An aspartate on a loop just past the end of a helix is the focal point of this site on a putative restriction endonuclease from the Bathymodiolus azoricus thioautotrophic gill symbiont. Lysines and an arginine lie around it. The binder was an antibody Fv, with residues numbered sequentially along each chain. Every structure and binding effect described here was predicted by computation, not measured.

Target: MSTAQGNMADIVCDYGDFGLTVEVTMQGGQRQYETEGEPVTRHLAKVKRETDKPAYCFFIAPNINEACIAYFYGLHKINISYYGGKSTIVPLPLSIFLKNG

Starting Fv: VH: DVQLQESGPSLVKPSQTLSLTCSVTGDSVTSKRWSWIRKFPGNRLEYMGFVGYDGDTFYNPSLKSRISITRDTSKNQYYLDLNSVTTEDTATYYCANLNKDYWGQGTLVTVSA VL: DIVLTQSPATLSVTPGNSVSLSCRASQSVENKLHWYQQKSHESPRLLIKYASQLVSGIPSRFSGSGSGTDFTLSINSVETEDFGMYFCQQRETDLVTFGGGTKLEIK

The two are predicted to dock like this:
Amino acid sequence: MSTAQGNMADIVCDYGDFGLTVEVTMQGGQRQYETEGEPVTRHLAKVKRETDKPAYCFFIAPNINEACIAYFYGLHKINISYYGGKSTIVPLPLSIFLKNG
Amino acid sequence: DVQLQESGPSLVKPSQTLSLTCSVTGDSVTSKRWSWIRKFPGNRLEYMGFVGYDGDTFYNPSLKSRISITRDTSKNQYYLDLNSVTTEDTATYYCANLNKDYWGQGTLVTVSA
Amino acid sequence: DIVLTQSPATLSVTPGNSVSLSCRASQSVENKLHWYQQKSHESPRLLIKYASQLVSGIPSRFSGSGSGTDFTLSINSVETEDFGMYFCQQRETDLVTFGGGTKLEIK
Repeated sequence: MSTAQGNMADIVCDYGDFGLTVEVTMQGGQRQYETEGEPVTRHLAKVKRETDKPAYCFFIAPNINEACIAYFYGLHKINISYYGGKSTIVPLPLSIFLKNG
Repeated sequence: DVQLQESGPSLVKPSQTLSLTCSVTGDSVTSKRWSWIRKFPGNRLEYMGFVGYDGDTFYNPSLKSRISITRDTSKNQYYLDLNSVTTEDTATYYCANLNKDYWGQGTLVTVSA
Repeated sequence: DIVLTQSPATLSVTPGNSVSLSCRASQSVENKLHWYQQKSHESPRLLIKYASQLVSGIPSRFSGSGSGTDFTLSINSVETEDFGMYFCQQRETDLVTFGGGTKLEIK
């Protein structure tokens, strides 16, 4: 497991059959898609290339902007050669991880 | 023990489609990115593209209008189709997985009238 | 496209001498630069991965250095089995590119 270094996802995990990236940002505003959409996708593509395995991403932020949701949904359905194929990026609002029972 | 073996015609006429097969033994065609790479006369290497573990593809933009890489999971094979070939497509073609350094032996395909 | 320029194109050497081969990238590839050997009638063989990591089974006379845009493959005390083509390759992007190669030949 590793933490992000500018050109890497915040957390990278290499499981036996797949890779996982985790991207955490406090960016929840109007520019979330502009600042995070492409970089998180590119970081995931790098993990796919380097591990030679399927890989998936959790995108965690206080709120998930609708543009990001639409972007990630499109990436899940459409093979984009620039990113090494389809990309599965699951948006997760931060409240899911801060919930207290 | 993983082995890759290219097969297909050694001679193709201009304007036809060059079609090659890579047979994979010892590993699954669904487990990795499987690539095609060619070497021209004069020792220039060109990466052509891959088919990935979920069937997604990447193609070298210089070939994108002419290239198709596909697979057949039941035969554990993947394929190269290169349309509208010219004599400039004469090369030795390799199937490969770069991360594990798996390579076939290479097959020379000559494009000639 | 990331262009890799290898020099020299041909390097003539007497066995026992040491040589260095250069690879220059048109933009930074970080450490995603790999070196291959290809002898006549053989498939390419990976020698060095990630600029400086010697692949298991490759003789220790091979070494790699560099980062970013400038990379070097060094062969200490060249042996007769080392003659052939040497290529650098970058994998910073999915569009893998190769250098033009250096032919290592007997002097």

In the starting model, heavy-chain CDR-H1 and CDR-H3 converged on that aspartate, target Asp52, while CDR-H2 reached the target loop from Asn79 to Lys86. The light chain formed salt bridges with target Lys46, Arg49 and Glu50 on the helix. Each mutant was built on and compared with the reference, meaning the best design up to that point.

## Light-chain Arg91

In silico, changing light-chain arginine 91 to glycine lowered affinity relative to the reference. This CDR-L3 arginine had only grazed target Arg49, and the mutant could not be placed reliably, so contacts explain little. Glycine may have made the loop too flexible.

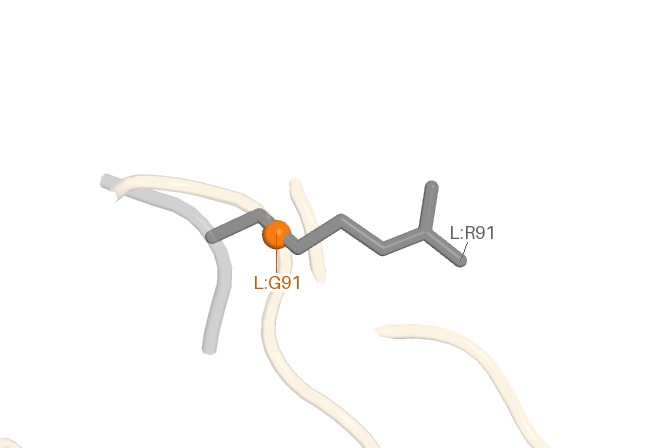
Light-chain arginine 91 to glycine, with the old side chain gray and the new orange; target residues, blue in other close-ups, are too distant to appear. Throughout, dashed lines are the polar contacts of just the one model drawn; only those that persist from model to model count as bonds in the text.

## Heavy-chain Asp56

When heavy-chain aspartate 56 was changed to tyrosine, the predicted complex was tighter. This CDR-H2 position gave up its salt bridge and hydrogen bond to target Lys86, but kept its packing against Asn79 and Gly85 and added Gly84. Glycines leave the backbone exposed, which may suit a flat ring. Heavy-chain Asn99 also gained a hydrogen bond to target Asp52, and the mutant became the reference.

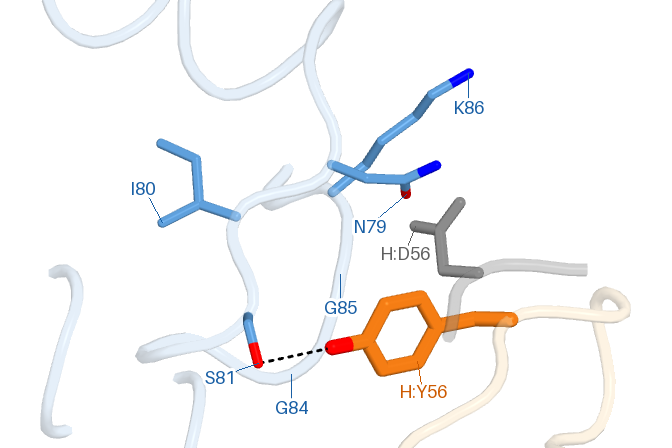
Heavy-chain aspartate 56 to tyrosine, beside target Asn79, Gly84, Gly85 and Lys86.

## Heavy-chain Tyr53

Heavy-chain tyrosine 53 to isoleucine was predicted to be a strongly affinity-reducing change. The CDR-H2 ring had rested against target Lys53 and Pro54, and no dependable binding mode emerged without it. A shorter, branched side chain probably could not cover that surface.

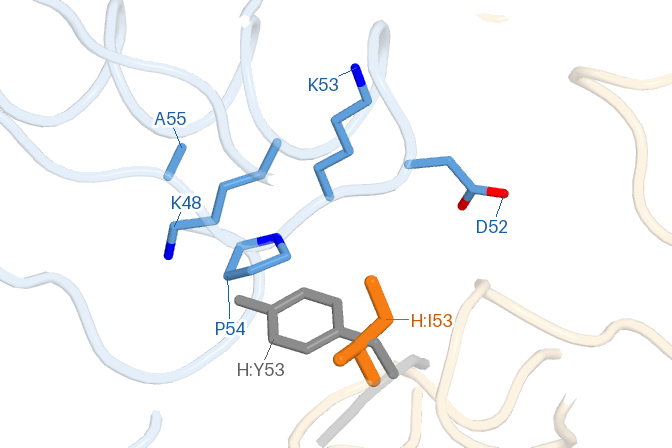
Heavy-chain tyrosine 53 to isoleucine, beside target Asp52, Lys53 and Pro54.

## Heavy-chain Arg33

Think of heavy-chain arginine 33 to leucine as a large downgrade to predicted binding. The CDR-H1 arginine sat near target Arg49, so removing its charge might have looked helpful, yet the mutant had no convincing fit. That contact does not explain the loss.

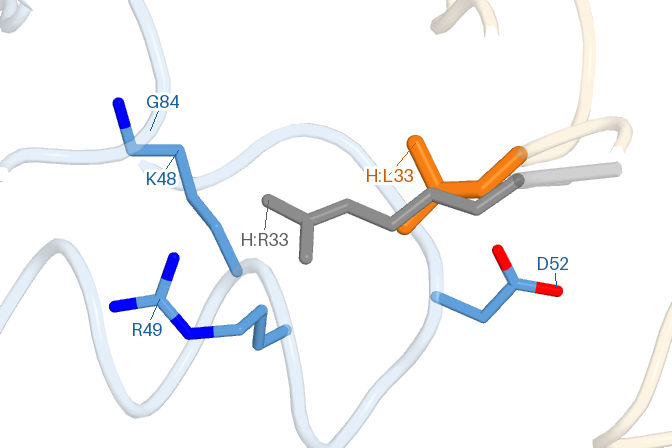
Heavy-chain arginine 33 to leucine, among target Lys48, Arg49, Asp52 and Gly84.

## Heavy-chain Tyr56 and Phe58, light-chain Lys32

Carrying heavy-chain tyrosine 56 to aspartate, heavy-chain phenylalanine 58 to alanine and light-chain lysine 32 to aspartate, the binder was greatly improved in predicted binding and became the reference.

In the heavy chain, Asp56 recovered its salt bridge and hydrogen bond to target Lys86, and Ala58 settled against target Ser81, which the phenylalanine had only brushed. Heavy-chain Arg33, Phe50 and Thr57 gained contacts with target Lys48, Gly84 and Asn79, respectively. The light chain seemed to pay a price: position 32 swapped a salt bridge with target Glu50 for a like-charge pairing, and light-chain Glu30 and Glu92 lost salt bridges to target Lys46.

Perhaps the smaller alanine let CDR-H2 sit closer, but no single change can take the credit.

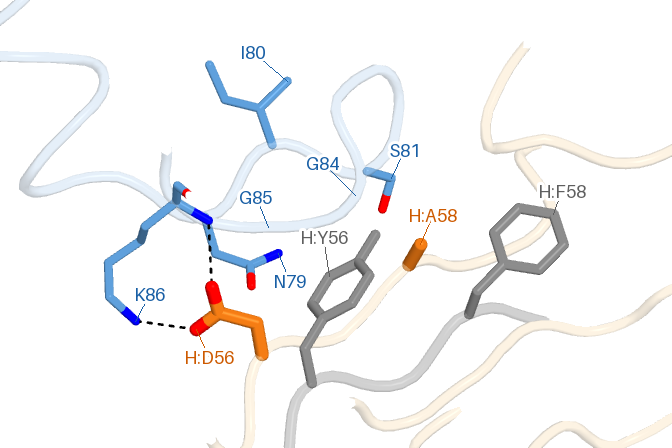
Heavy-chain tyrosine 56 to aspartate and phenylalanine 58 to alanine, along target Asn79, Ser81, Gly84, Gly85 and Lys86.

## Heavy-chain Tyr53 again

Computed affinity improved over the reference with heavy-chain tyrosine 53 to tryptophan. The tyrosine's hydrogen bond to the target Lys53 backbone disappeared, but the larger ring still lay against Asp52, Lys53 and Pro54 and also reached Lys48. Meanwhile, heavy-chain Arg33 traded packing against target Lys48 and Arg49 for a hydrogen bond to the Gly84 backbone. Taken with the isoleucine result, this suggests that a broad aromatic face matters here. The tryptophan was carried forward.

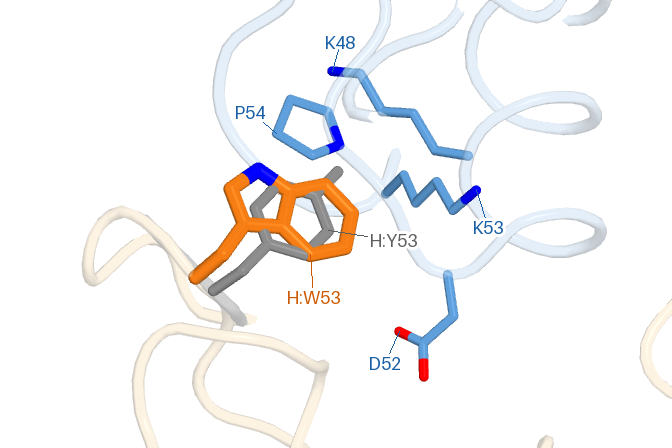
Heavy-chain tyrosine 53 to tryptophan, beside target Lys48, Asp52, Lys53 and Pro54.

## Heavy-chain Tyr59

When heavy-chain tyrosine 59 was changed to aspartate, the modelled complex was about as tight as before. Both residues hydrogen-bonded to target Ser81 through their own backbone, which probably made the side chain unimportant. Light-chain Leu95 lost contact with that serine, and the reference stayed as it was.

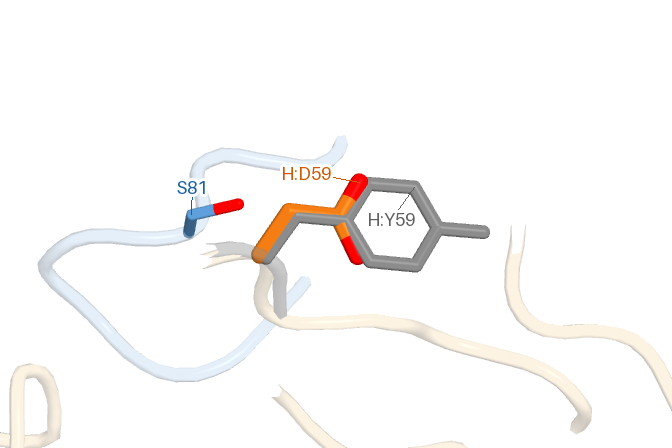
Heavy-chain tyrosine 59 to aspartate, next to target Ser81.

## Heavy-chain Phe50

Heavy-chain phenylalanine 50 to tyrosine was an affinity-reducing change in the predictions. Packing against target Gly84 gave way to a hydrogen bond with its backbone. A hydroxyl must shed water to enter an interface, and the new bond may not have repaid that cost.

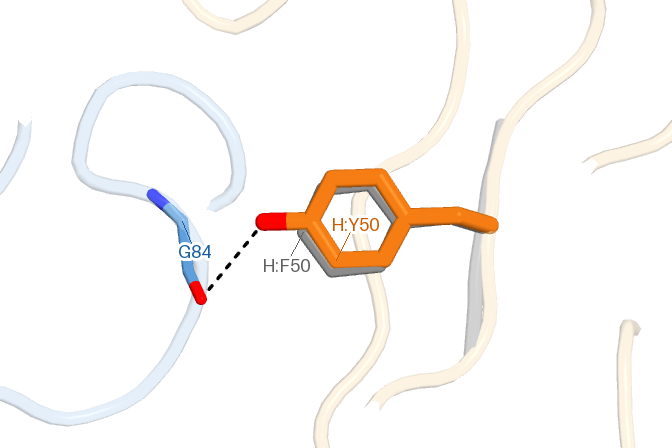
Heavy-chain phenylalanine 50 to tyrosine, next to target Gly84.

## Heavy-chain Thr57

Think of heavy-chain threonine 57 to valine as neutral for predicted binding. The hydrogen bond to target Asn79 came from the binder's backbone, and the similarly shaped valine preserved it. The change was not kept.

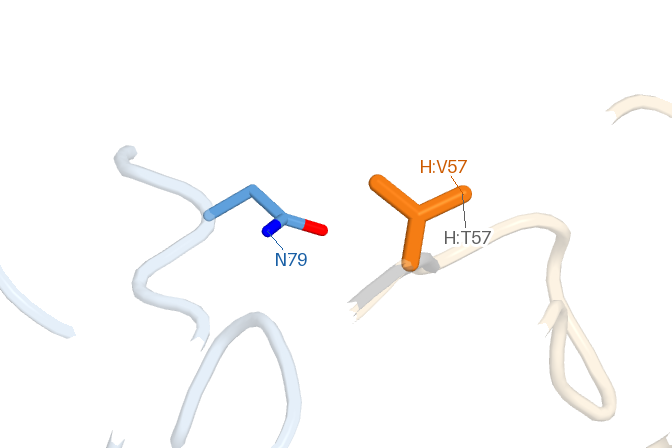
Heavy-chain threonine 57 to valine, next to target Asn79.

## Heavy-chain Arg33 again

Carrying heavy-chain arginine 33 to proline, the binder was severely impaired in predicted binding. Arginine had bonded to target Asp52 through its backbone and also to the backbone of target Gly84, whereas the mutant gave no trustworthy arrangement. Proline lacks a backbone NH, but leucine has one and also fared badly, so arginine's long polar side chain probably matters.

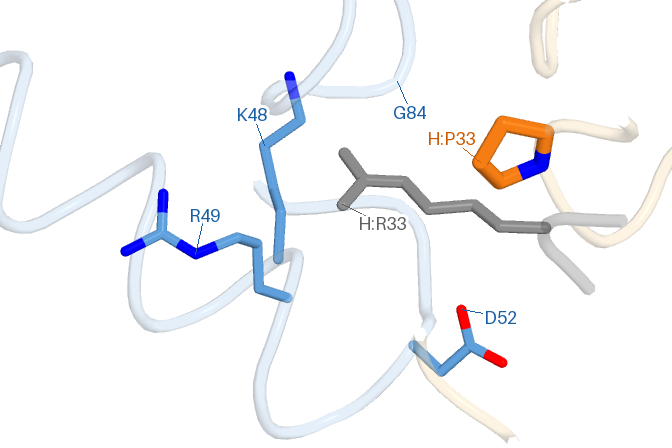
Heavy-chain arginine 33 to proline, among target Lys48, Arg49, Asp52 and Gly84.

## Light-chain Glu92

In silico, light-chain glutamate 92 to histidine left affinity on par with the reference. Its backbone hydrogen bond to target Arg49 survived, while a hydrogen bond to target Asn7 was lost. A new bond from heavy-chain Asn99 to the target Glu50 backbone may have compensated. Glutamate stayed.

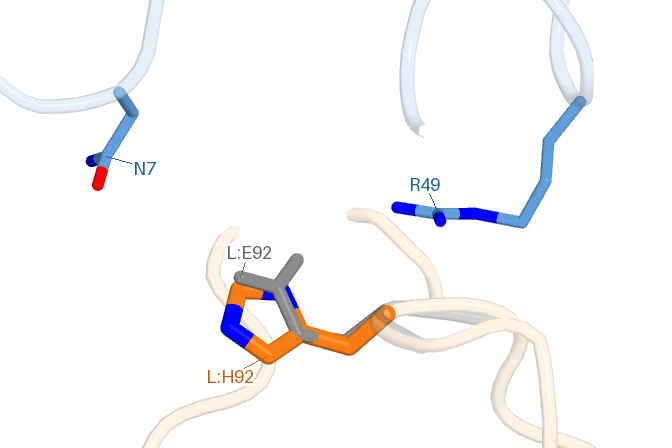
Light-chain glutamate 92 to histidine, near target Asn7 and Arg49.

## Heavy-chain Asn99

When heavy-chain asparagine 99 was changed to glutamate, the predicted complex was weaker. This CDR-H3 position still touched target Asp52 but lost its hydrogen bond to the target Arg49 backbone. That loss and a negative charge beside the aspartate likely outweighed a new hydrogen bond between heavy-chain Thr57 and target Asn79.

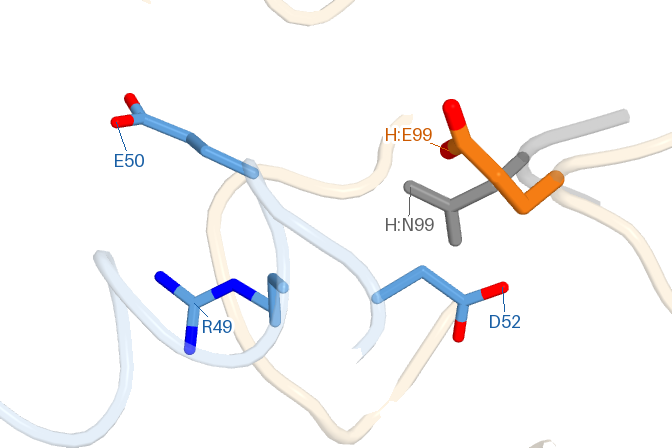
Heavy-chain asparagine 99 to glutamate, beside target Arg49, Glu50 and Asp52.

## Heavy-chain Phe50, Ala58 and Asn99

Together, heavy-chain phenylalanine 50 to asparagine, alanine 58 to threonine and asparagine 99 to histidine sharply reduced computed affinity. The old residues had touched target Gly84, Ser81, and Arg49 with Asp52, respectively. The mutant could not be positioned with confidence, possibly because both target loops lost support at once, though the blame cannot be divided.

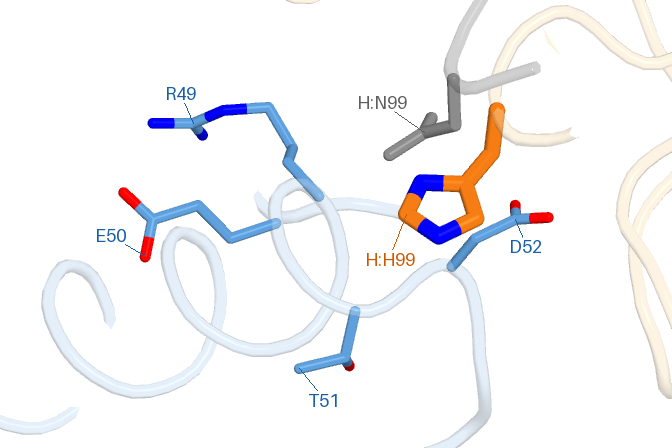
Heavy-chain asparagine 99 to histidine, beside target Arg49, Glu50, Thr51 and Asp52.

## Heavy-chain Tyr59 again

Heavy-chain tyrosine 59 to phenylalanine can be thought of as neutral for modelled binding. As with aspartate, the backbone hydrogen bond to target Ser81 persisted, again suggesting that the side chain contributes little. Tyrosine was retained.

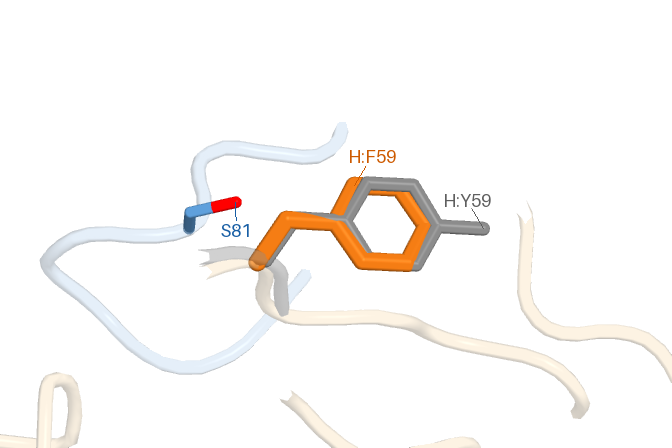
Heavy-chain tyrosine 59 to phenylalanine, next to target Ser81.

## Light-chain Asp32

Carrying light-chain aspartate 32 to glutamate, the binder was essentially unchanged in predicted binding. Either acid left a negative charge near target Glu50. Light-chain Glu30 lost a hydrogen bond to target Asn7 while heavy-chain Asn99 gained one to the target Glu50 backbone, perhaps an even trade. The change was not adopted.

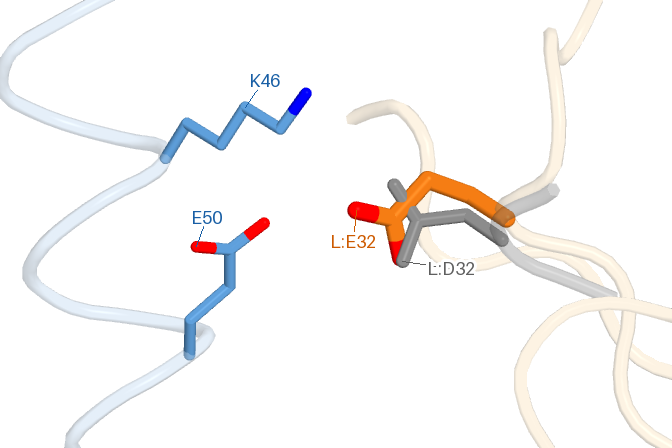
Light-chain aspartate 32 to glutamate, near target Lys46 and Glu50.

## What this target wants

The best design differed from the start by heavy-chain tyrosine 53 to tryptophan, heavy-chain phenylalanine 58 to alanine and light-chain lysine 32 to aspartate. It was predicted to bind far better, with a confidently modelled interface.

Final Fv: VH: DVQLQESGPSLVKPSQTLSLTCSVTGDSVTSKRWSWIRKFPGNRLEYMGFVGWDGDTAYNPSLKSRISITRDTSKNQYYLDLNSVTTEDTATYYCANLNKDYWGQGTLVTVSA VL: DIVLTQSPATLSVTPGNSVSLSCRASQSVENDLHWYQQKSHESPRLLIKYASQLVSGIPSRFSGSGSGTDFTLSINSVETEDFGMYFCQQRETDLVTFGGGTKLEIK

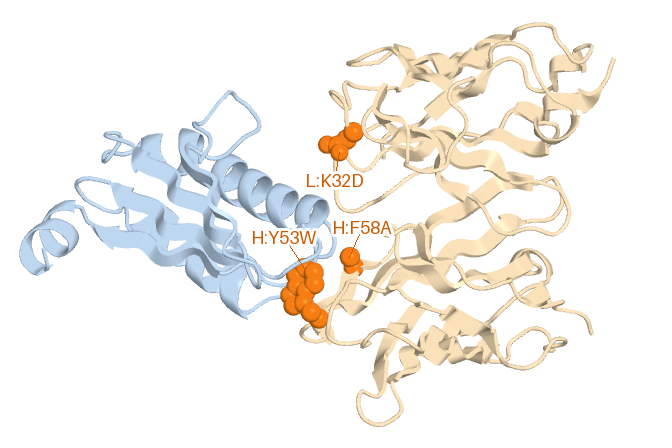
The whole final complex, with the target pale blue, the binder pale orange and side chains that differ from the start as orange spheres.

Around target Asp52, the predictions favor a broad aromatic at heavy-chain 53, with tryptophan the best tried, plus arginine at heavy-chain 33 and a neutral amide at heavy-chain 99. Along the target loop from Asn79 to Lys86, they favor phenylalanine at heavy-chain 50. Heavy-chain 56 can offer an aspartate to target Lys86 or a tyrosine to the neighboring glycines, and tyrosine did better in the only isolated comparison. Alanine at heavy-chain 58 and an acid at light-chain 32 were favored together, though their separate effects are unknown.

On the target helix, light-chain Glu30 and Asp94 paired with Lys46 and Arg49, but neither was varied. Heavy-chain 57 and 59 and light-chain 92 bonded through their backbones and tolerated the replacements tried.

The predictions argue against leucine or proline at heavy-chain 33, isoleucine at 53, an added hydroxyl at 50 and an acid at 99, as well as glycine at light-chain 91.